Redesigning an antibody Fv against a thioredoxin family protein

The starting design was an antibody Fv set against a largely helical face of a thioredoxin family protein from Campylobacterota. All structures and binding outcomes here were predicted by computer, not measured.

Target: MLLLLFELEGFTIENSYNTAQYKALKSNKILLVFLTKKGCSACNKALMKMINSKRLTSLIEKNAVFVLVYRNQEESFPIEMLYTTQYPTLFFLDREELFTCKALRGNINITKTMDCLHP

Starting design: VH: QVQLLESGGGLVQPGGSLRLSCAASGFTISSYSVSWVRQAPGKGLEWVSGIVRVIDVAYYADSVKGRFTISRDNSKNTLYLQMNSLRAEDTAVYYCARAPGPVDLPGSLLYWGQGTLVTVSS VL: QSVLTQPPSASGTPGQRVTISCSGSSSKMVDVPVSWYQQLPGTAPKLLIYKDDERPSGVPDRFSGSKSGTSASLAISGLQSEDEADYYCSAIDFDQNTAVFGGGTKLTVL

Predicted complex (target, then binder):
Amino acid sequence: MLLLLFELEGFTIENSYNTAQYKALKSNKILLVFLTKKGCSACNKALMKMINSKRLTSLIEKNAVFVLVYRNQEESFPIEMLYTTQYPTLFFLDREELFTCKALRGNINITKTMDCLHP
Amino acid sequence: QVQLLESGGGLVQPGGSLRLSCAASGFTISSYSVSWVRQAPGKGLEWVSGIVRVIDVAYYADSVKGRFTISRDNSKNTLYLQMNSLRAEDTAVYYCARAPGPVDLPGSLLYWGQGTLVTVSS
Amino acid sequence: QSVLTQPPSASGTPGQRVTISCSGSSSKMVDVPVSWYQQLPGTAPKLLIYKDDERPSGVPDRFSGSKSGTSASLAISGLQSEDEADYYCSAIDFDQNTAVFGGGTKLTVL
Repeated sequence: MLLLLFELEGFTIENSYNTAQYKALKSNKILLVFLTKKGCSACNKALMKMINSKRLTSLIEKNAVFVLVYRNQEESFPIEMLYTTQYPTLFFLDREELFTCKALRGNINITKTMDCLHP
Repeated sequence: QVQLLESGGGLVQPGGSLRLSCAASGFTISSYSVSWVRQAPGKGLEWVSGIVRVIDVAYYADSVKGRFTISRDNSKNTLYLQMNSLRAEDTAVYYCARAPGPVDLPGSLLYWGQGTLVTVSS
Repeated sequence: QSVLTQPPSASGTPGQRVTISCSGSSSKMVDVPVSWYQQLPGTAPKLLIYKDDERPSGVPDRFSGSKSGTSASLAISGLQSEDEADYYCSAIDFDQNTAVFGGGTKLTVL
């Protein structure tokens, strides 16, 4: 019992675009796509900064489904719609996969990310 | 119950190598961020290395970069620390430790083993 | 490299409130979650506080954490003799993607 209570903290990060999109559609939440690539030190730094923000992760848990997508991953995702030449890029989609906010690139600003997570 | 058990410590000469093991039970080793932390006799805690689970990337303290390698064997549910080119200042009790939740970074460590002593001496 | 500075010692009498500080270099401390550990002699460290002010299950609420500016604090209210231990803060250094520990504070209960 005590272990279960302790382990129920924080938000989750999806590792499948298709699963995340289905969850966002079902719950009518924002689909928050963190597009990264393997070996990207700046991407890893940005992601860890987001994970450590209590305010941001609370807002993501409430209003979004957060998914981590690698450019060259085996699972297909809409690469032409989610096009970028800068990594990382953070995309904001509604349940119909339409953009709801301008994508954020590079050194992801936490405040701007939170501004985009209000329905 | 979550448990971590370190093994593989011992006496080794400077320049030698040693591999530490940390057997995990009560959780899957690949589902959490994990760290190695050491404590030299009479000294404070020093973070040595960790794996950030969400990106599966290993990081190292400057004092051990190029000499130590952290790894996991998921089939044995075990974390390892390969230590090469050992120096006297590597003498310490080595702990393995696990982050609280699956998305947490390896700097917050909830579950700890009891430690294994490494002595590097001529 | 980031350095976390703690006083080397602290003391109090049973029933008192004691605080232990942890200071980092300037603005980076504001953005970084801080953890606190208790280490009793001959034992592994025990996590008391993480994410600045959250207590894991089983940690008494007389232990509390806070952060203001470039400094974090661990407060122990209702001090007990069994609180005599070493206390460490820790944080992530995002420039190096490593964790760092403070030098530790030896708490003596008089």

Numbering is sequential along each chain; binder residues are marked VH or VL, and unmarked residues are the target's. VH Val52, VH Tyr59, VH Leu105 and VL Asn97 surrounded Met48. VH Val103 lay along the Phe11–Ile13 loop, VH Val54 met Ile13, and VH Ile55 met Asn44. VL Pro33 and VL Phe94 rested on Asn52, while VL Asp53 and VL Glu54 formed salt bridges with Lys54.

In our computational screen, VL Glu54Asp with VL Ser57Trp, both in CDR-L2, was predicted to strengthen binding. The shorter acid kept the Lys54 salt bridge, and tryptophan reached Leu4 where serine had no stable contact. Either could have helped. This design became the parent sequence.

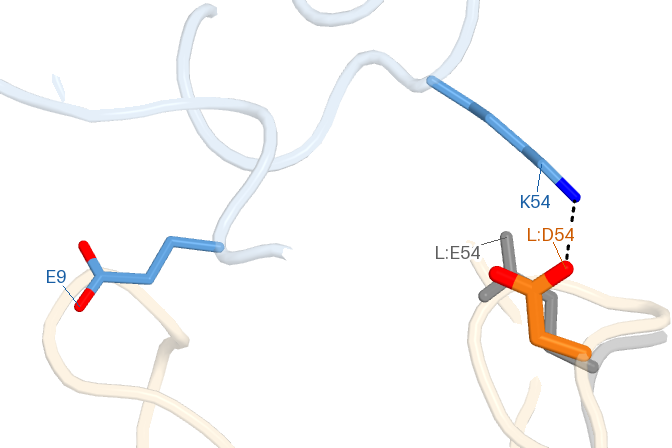
VL Glu54Asp near Glu9 and Lys54, with the old side chain gray, the new one orange and target residues blue. Only one of the repeated predictions is pictured each time, with dashes for its possible hydrogen bonds; the text counts only contacts that most of the models share.

The VH Val54Ile and VH Val57Thr design was set against the parent sequence, and its predicted binding was inferior. These CDR-H2 positions still leaned on Ile13 and grazed Asn44, respectively, so the contacts left the decline unexplained.

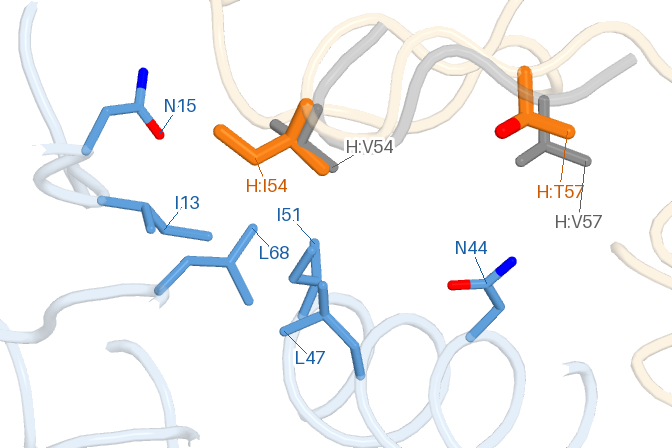
VH Val54Ile and VH Val57Thr with Ile13, Asn44, Leu47 and Ile51.

The predicted effect of VH Ile55Val (CDR-H2) with VL Lys51Arg (CDR-L2) was weaker binding. Valine stayed on Asn44, and arginine hydrogen-bonded to Lys54 and Thr57 where lysine had only brushed Lys54. VH Val54 gained Ile51, while VL Trp57 lost Leu4. The smaller valine may have cost more than the new bonds returned.

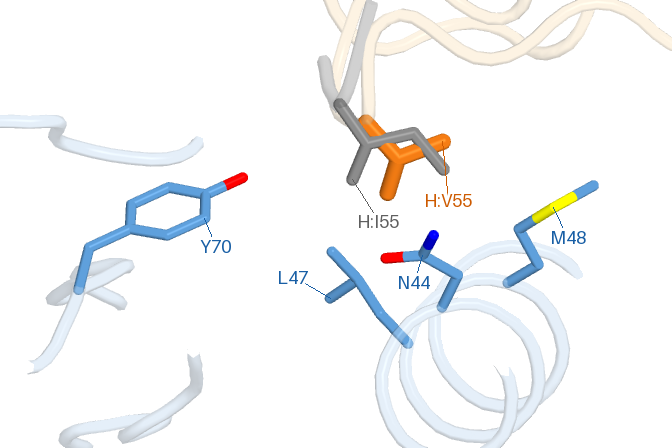
VH Ile55Val with Asn44, Leu47, Met48 and Tyr70.

VH Ile55Leu with VH Leu105Arg (CDR-H3) yielded a far looser predicted binder. No reliable pose emerged to compare with the old packing on Asn44 and on Met48, Ile51 and Asn52. A charge on the latter, largely nonpolar patch was a plausible cause.

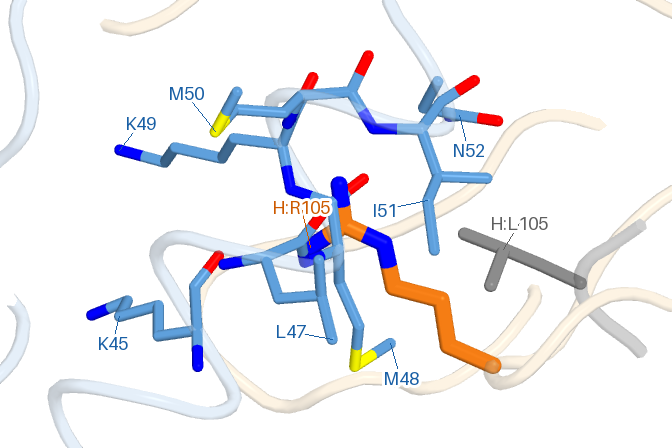
VH Leu105Arg laid onto the parent pose, near Met48, Ile51 and Asn52.

VL Asp31Val (CDR-L1) with VL Asn97Ile (CDR-L3) was predicted to leave binding about unchanged. Neither residue at VL 31 steadily engaged the target, and isoleucine lay on Met48 as asparagine had. VL Trp57 lost Leu4. The parent sequence was kept.

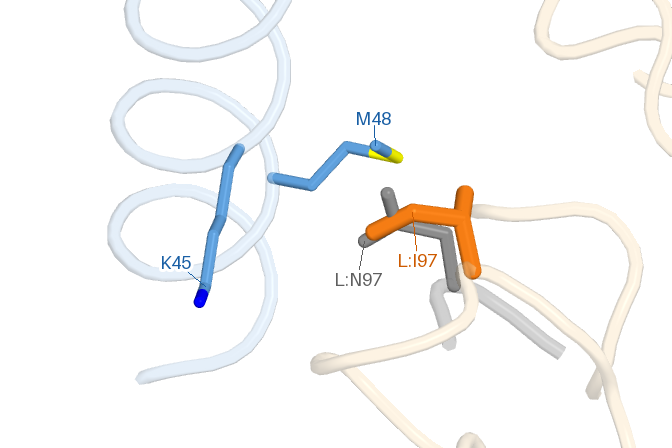
VL Asn97Ile beside Lys45 and Met48.

Compared with the parent sequence, VH Val52Pro (CDR-H2) with VL Phe94Leu (CDR-L3) was far inferior in predicted binding. Both original residues had touched Met48, the phenylalanine also Lys49 and Asn52, but the new design could not be placed reliably. Proline, which restricts the backbone, may have distorted CDR-H2.

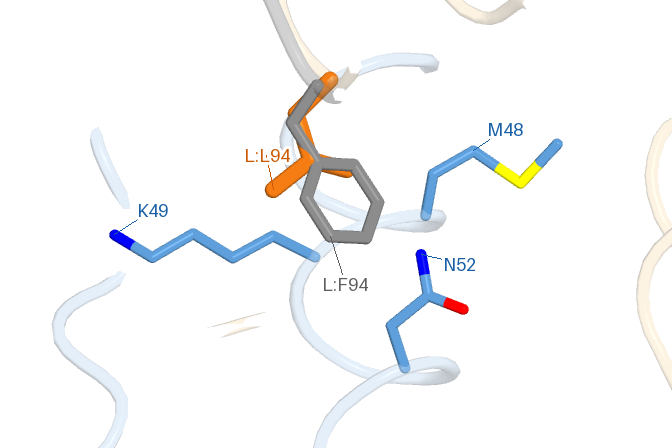
VL Phe94Leu with Met48, Lys49 and Asn52.

The expected effect of VH Ile55Gln with VL Pro33His (CDR-L1) was much weaker binding. Polar side chains replaced the nonpolar ones on Asn44 and Asn52, but the pose was too uncertain to show which mattered.

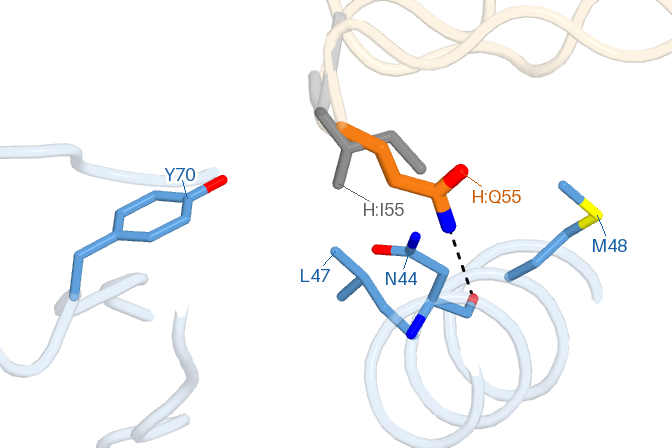
VH Ile55Gln with Asn44, Leu47, Met48 and Tyr70.

VH Val103Thr (CDR-H3) with VL Asn97Pro yielded a tighter predicted binder. Threonine, shaped like valine but bearing a hydroxyl, kept the fit along Phe11–Ile13 and added a hydrogen bond to the Phe11 backbone. That bond may have helped, as may proline, which held the Met48 contact and perhaps stiffened CDR-L3. VL Trp57 lost Leu4. Both substitutions joined the parent sequence.

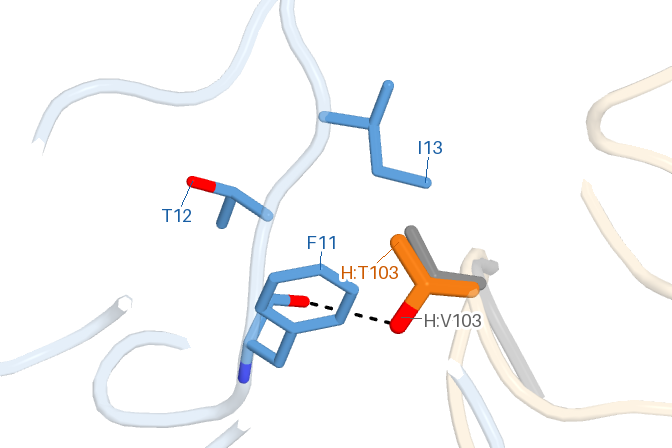
VH Val103Thr beside Phe11, Thr12 and Ile13.

VH Leu105Glu with VL Pro33His was predicted to weaken binding greatly. Glutamate kept Asn52 but gave up leucine's contacts with Met48 and Ile51, and VH Tyr59 also left Met48. Histidine stayed on Asn52 and added hydrogen bonds to the Asn52 and Lys54 backbone, apparently too little to offset the lost hydrophobic packing.

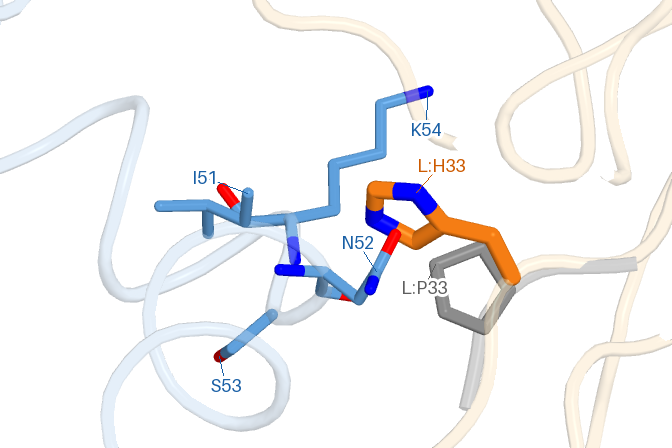
VL Pro33His with Ile51, Asn52, Ser53 and Lys54.

Set against the parent sequence, VL Asp54Lys with VL Phe94Tyr was about indistinguishable in predicted binding. The charge reversal removed a Lys54 salt bridge, and tyrosine kept Lys49 but not Asn52. New contacts may have compensated: VH Ile55 reached Met48, and VL Asp31 hydrogen-bonded to the Lys54 backbone. Neither substitution was kept.

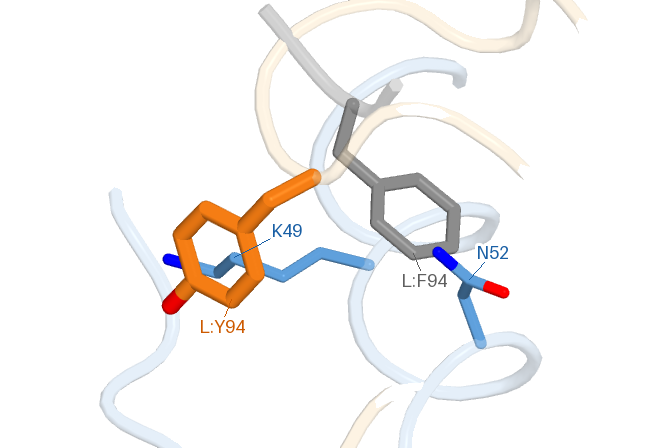
VL Phe94Tyr near Lys49 and Asn52, with the parent laid onto the new pose.

The predicted effect of VH Thr103Asp with VH Leu105Arg was far weaker binding. Aspartate stayed along Phe11–Ile13, and arginine hydrogen-bonded to the Ile51 backbone but left Met48. VH Tyr59 lost Met48 too, VL Pro33 lost Asn52, and VL Asp53 lost its salt bridge. New hydrogen bonds, including those from VH Arg53 to Ile13 and Asn15, seemed a poor exchange.

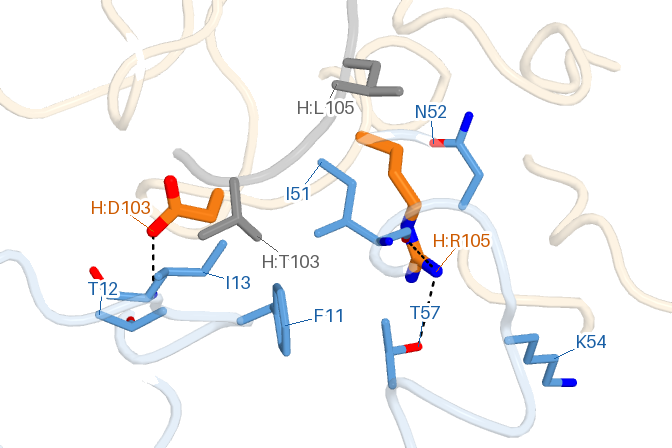
VH Thr103Asp and VH Leu105Arg with Phe11, Ile13, Ile51 and Asn52.

VH Val57Pro with VL Phe94Pro gave a much looser modelled binder. The first proline lost a marginal Asn44 contact, and the second traded Lys49 and Asn52 for a faint touch on Met48. The pose shifted, perhaps through backbone strain, and VH Val52 and VH Tyr59 left Met48, although VH Ile55 reached it and VL Asp95 paired with Lys45.

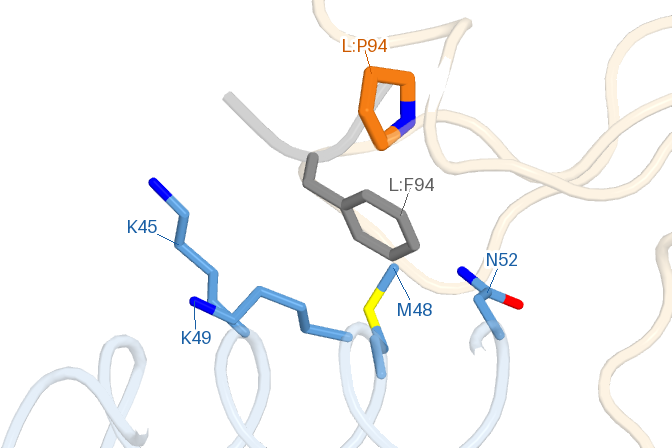
VL Phe94Pro with Lys45, Met48, Lys49 and Asn52.

In the screen, VH Val52Leu with VH Leu105Ile was predicted to weaken binding sharply. Both old residues had pressed on Met48, and no dependable pose remained. Since both replacements were hydrophobic, shape probably mattered at one or both sites.

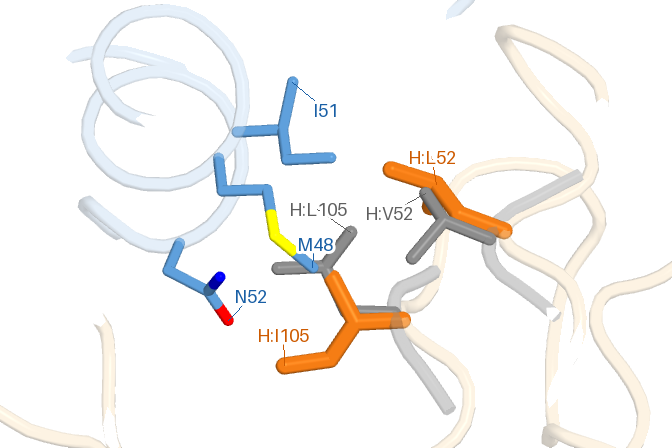
VH Leu105Ile and VH Val52Leu with Met48, Ile51 and Asn52.

Compared with the parent sequence, VH Val54Ile with VL Phe94Asp had about equal predicted binding. Isoleucine extended from Ile13 to Leu47 and Ile51, while aspartate left Lys49 and only skimmed Asn52. VH Ile55 gained Met48, and VL Asp31 bonded to the Lys54 backbone. Gains and losses may have cancelled, and the parent sequence stood.

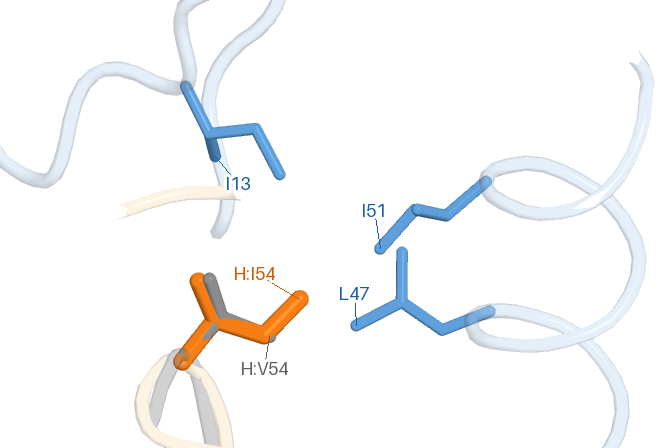
VH Val54Ile with Ile13, Leu47 and Ile51.

The expected effect of VH Ile55Tyr with VL Asp95Ser (CDR-L3) was far weaker binding. Isoleucine had rested on Asn44, while aspartate had scarcely reached Lys45. The ring may have been too bulky, though no trustworthy pose could confirm this.

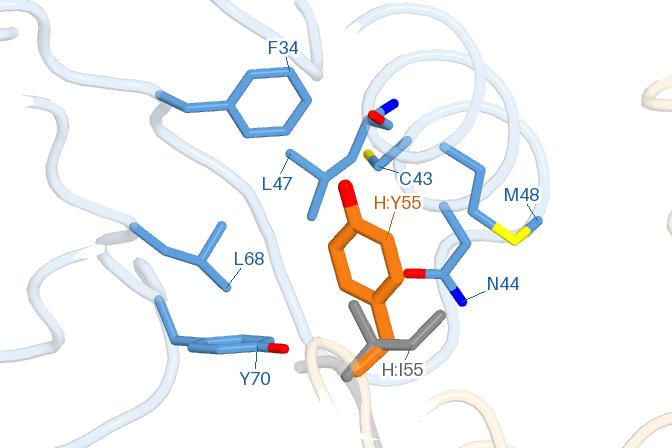
VH Ile55Tyr laid onto the parent pose, near Asn44, Leu47 and Tyr70.

VH Leu105Tyr with VL Asp53Lys (CDR-L2) yielded a far looser predicted binder, with no settled pose. Tyrosine may have crowded leucine's place on Met48, Ile51 and Asn52, and lysine may have repelled Lys54, the aspartate's former partner.

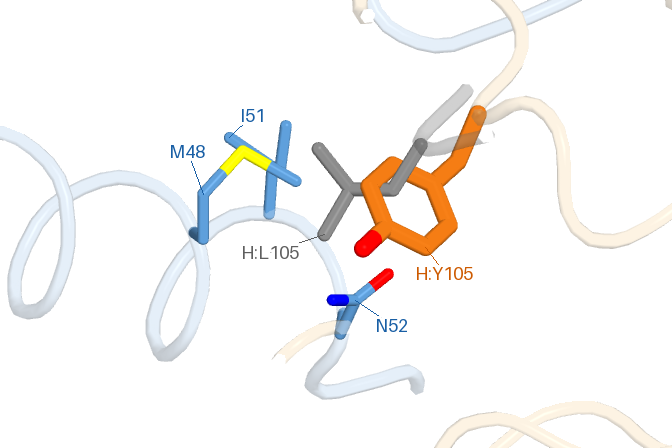
VH Leu105Tyr with Met48, Ile51 and Asn52.

VL Pro33Ser with VL Phe94Leu was predicted to strengthen binding. Serine stayed against Asn52 and added backbone hydrogen bonds to it, plausibly using the amide hydrogen that proline lacks. Leucine kept Lys49 and exchanged Asn52 for the nonpolar Met48. VL Asp31 gained an Arg55 salt bridge and contact with Ile110. Both substitutions were kept, and the result suggested that VH Val52Pro had caused the earlier loss alongside this leucine.

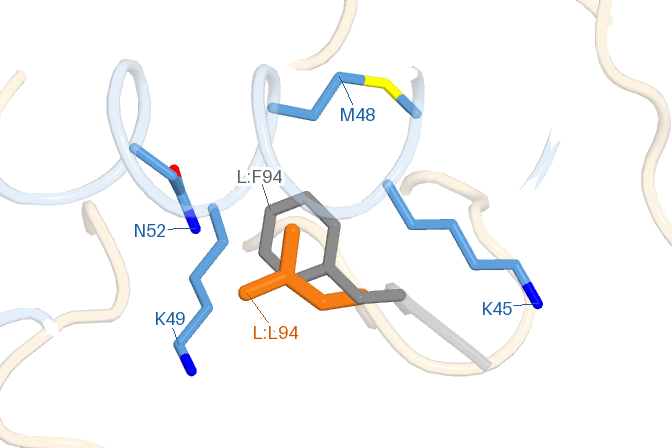
VL Phe94Leu with Lys45, Met48, Lys49 and Asn52.

This design was the best overall, predicted to bind far better than the start, with a confidently modelled interface. It carried VH Val103Thr and, in VL, Pro33Ser, Glu54Asp, Ser57Trp, Phe94Leu and Asn97Pro.

Final design: VH: QVQLLESGGGLVQPGGSLRLSCAASGFTISSYSVSWVRQAPGKGLEWVSGIVRVIDVAYYADSVKGRFTISRDNSKNTLYLQMNSLRAEDTAVYYCARAPGPTDLPGSLLYWGQGTLVTVSS VL: QSVLTQPPSASGTPGQRVTISCSGSSSKMVDVSVSWYQQLPGTAPKLLIYKDDDRPWGVPDRFSGSKSGTSASLAISGLQSEDEADYYCSAIDLDQPTAVFGGGTKLTVL

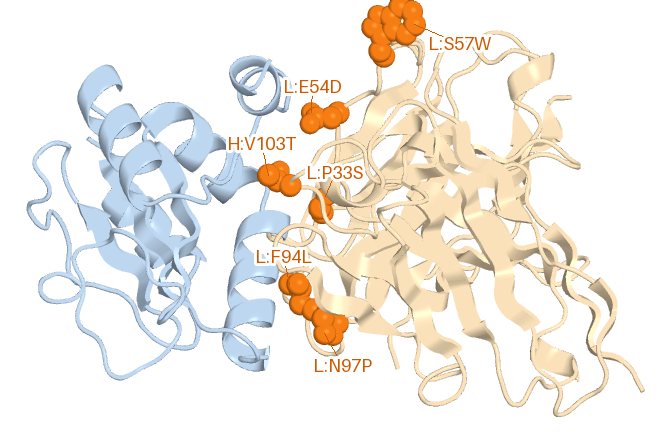
The final complex, with the target pale blue, the binder pale orange and side chains changed from the start as orange spheres.

Substitutions always came in pairs, so individual preferences remain inferences. The predictions favored close hydrophobic packing around Met48 from VH Val52, VH Tyr59, VH Leu105, VL Leu94 and VL Pro97, with VH Ile55 on Asn44. Around that core they favored small hydrogen-bonding residues, VH Thr103 at Phe11 and VL Ser33 at Asn52, and acids at VL 31 and 53 facing Arg55 and Lys54. The acid at VL 54 seemed less essential, and VL 94 tolerated several side chains. They disfavored every design that replaced VH Val52, Ile55, Val57 or Leu105, even conservatively, and especially those that traded packing on Met48 for charge or hydrogen bonds.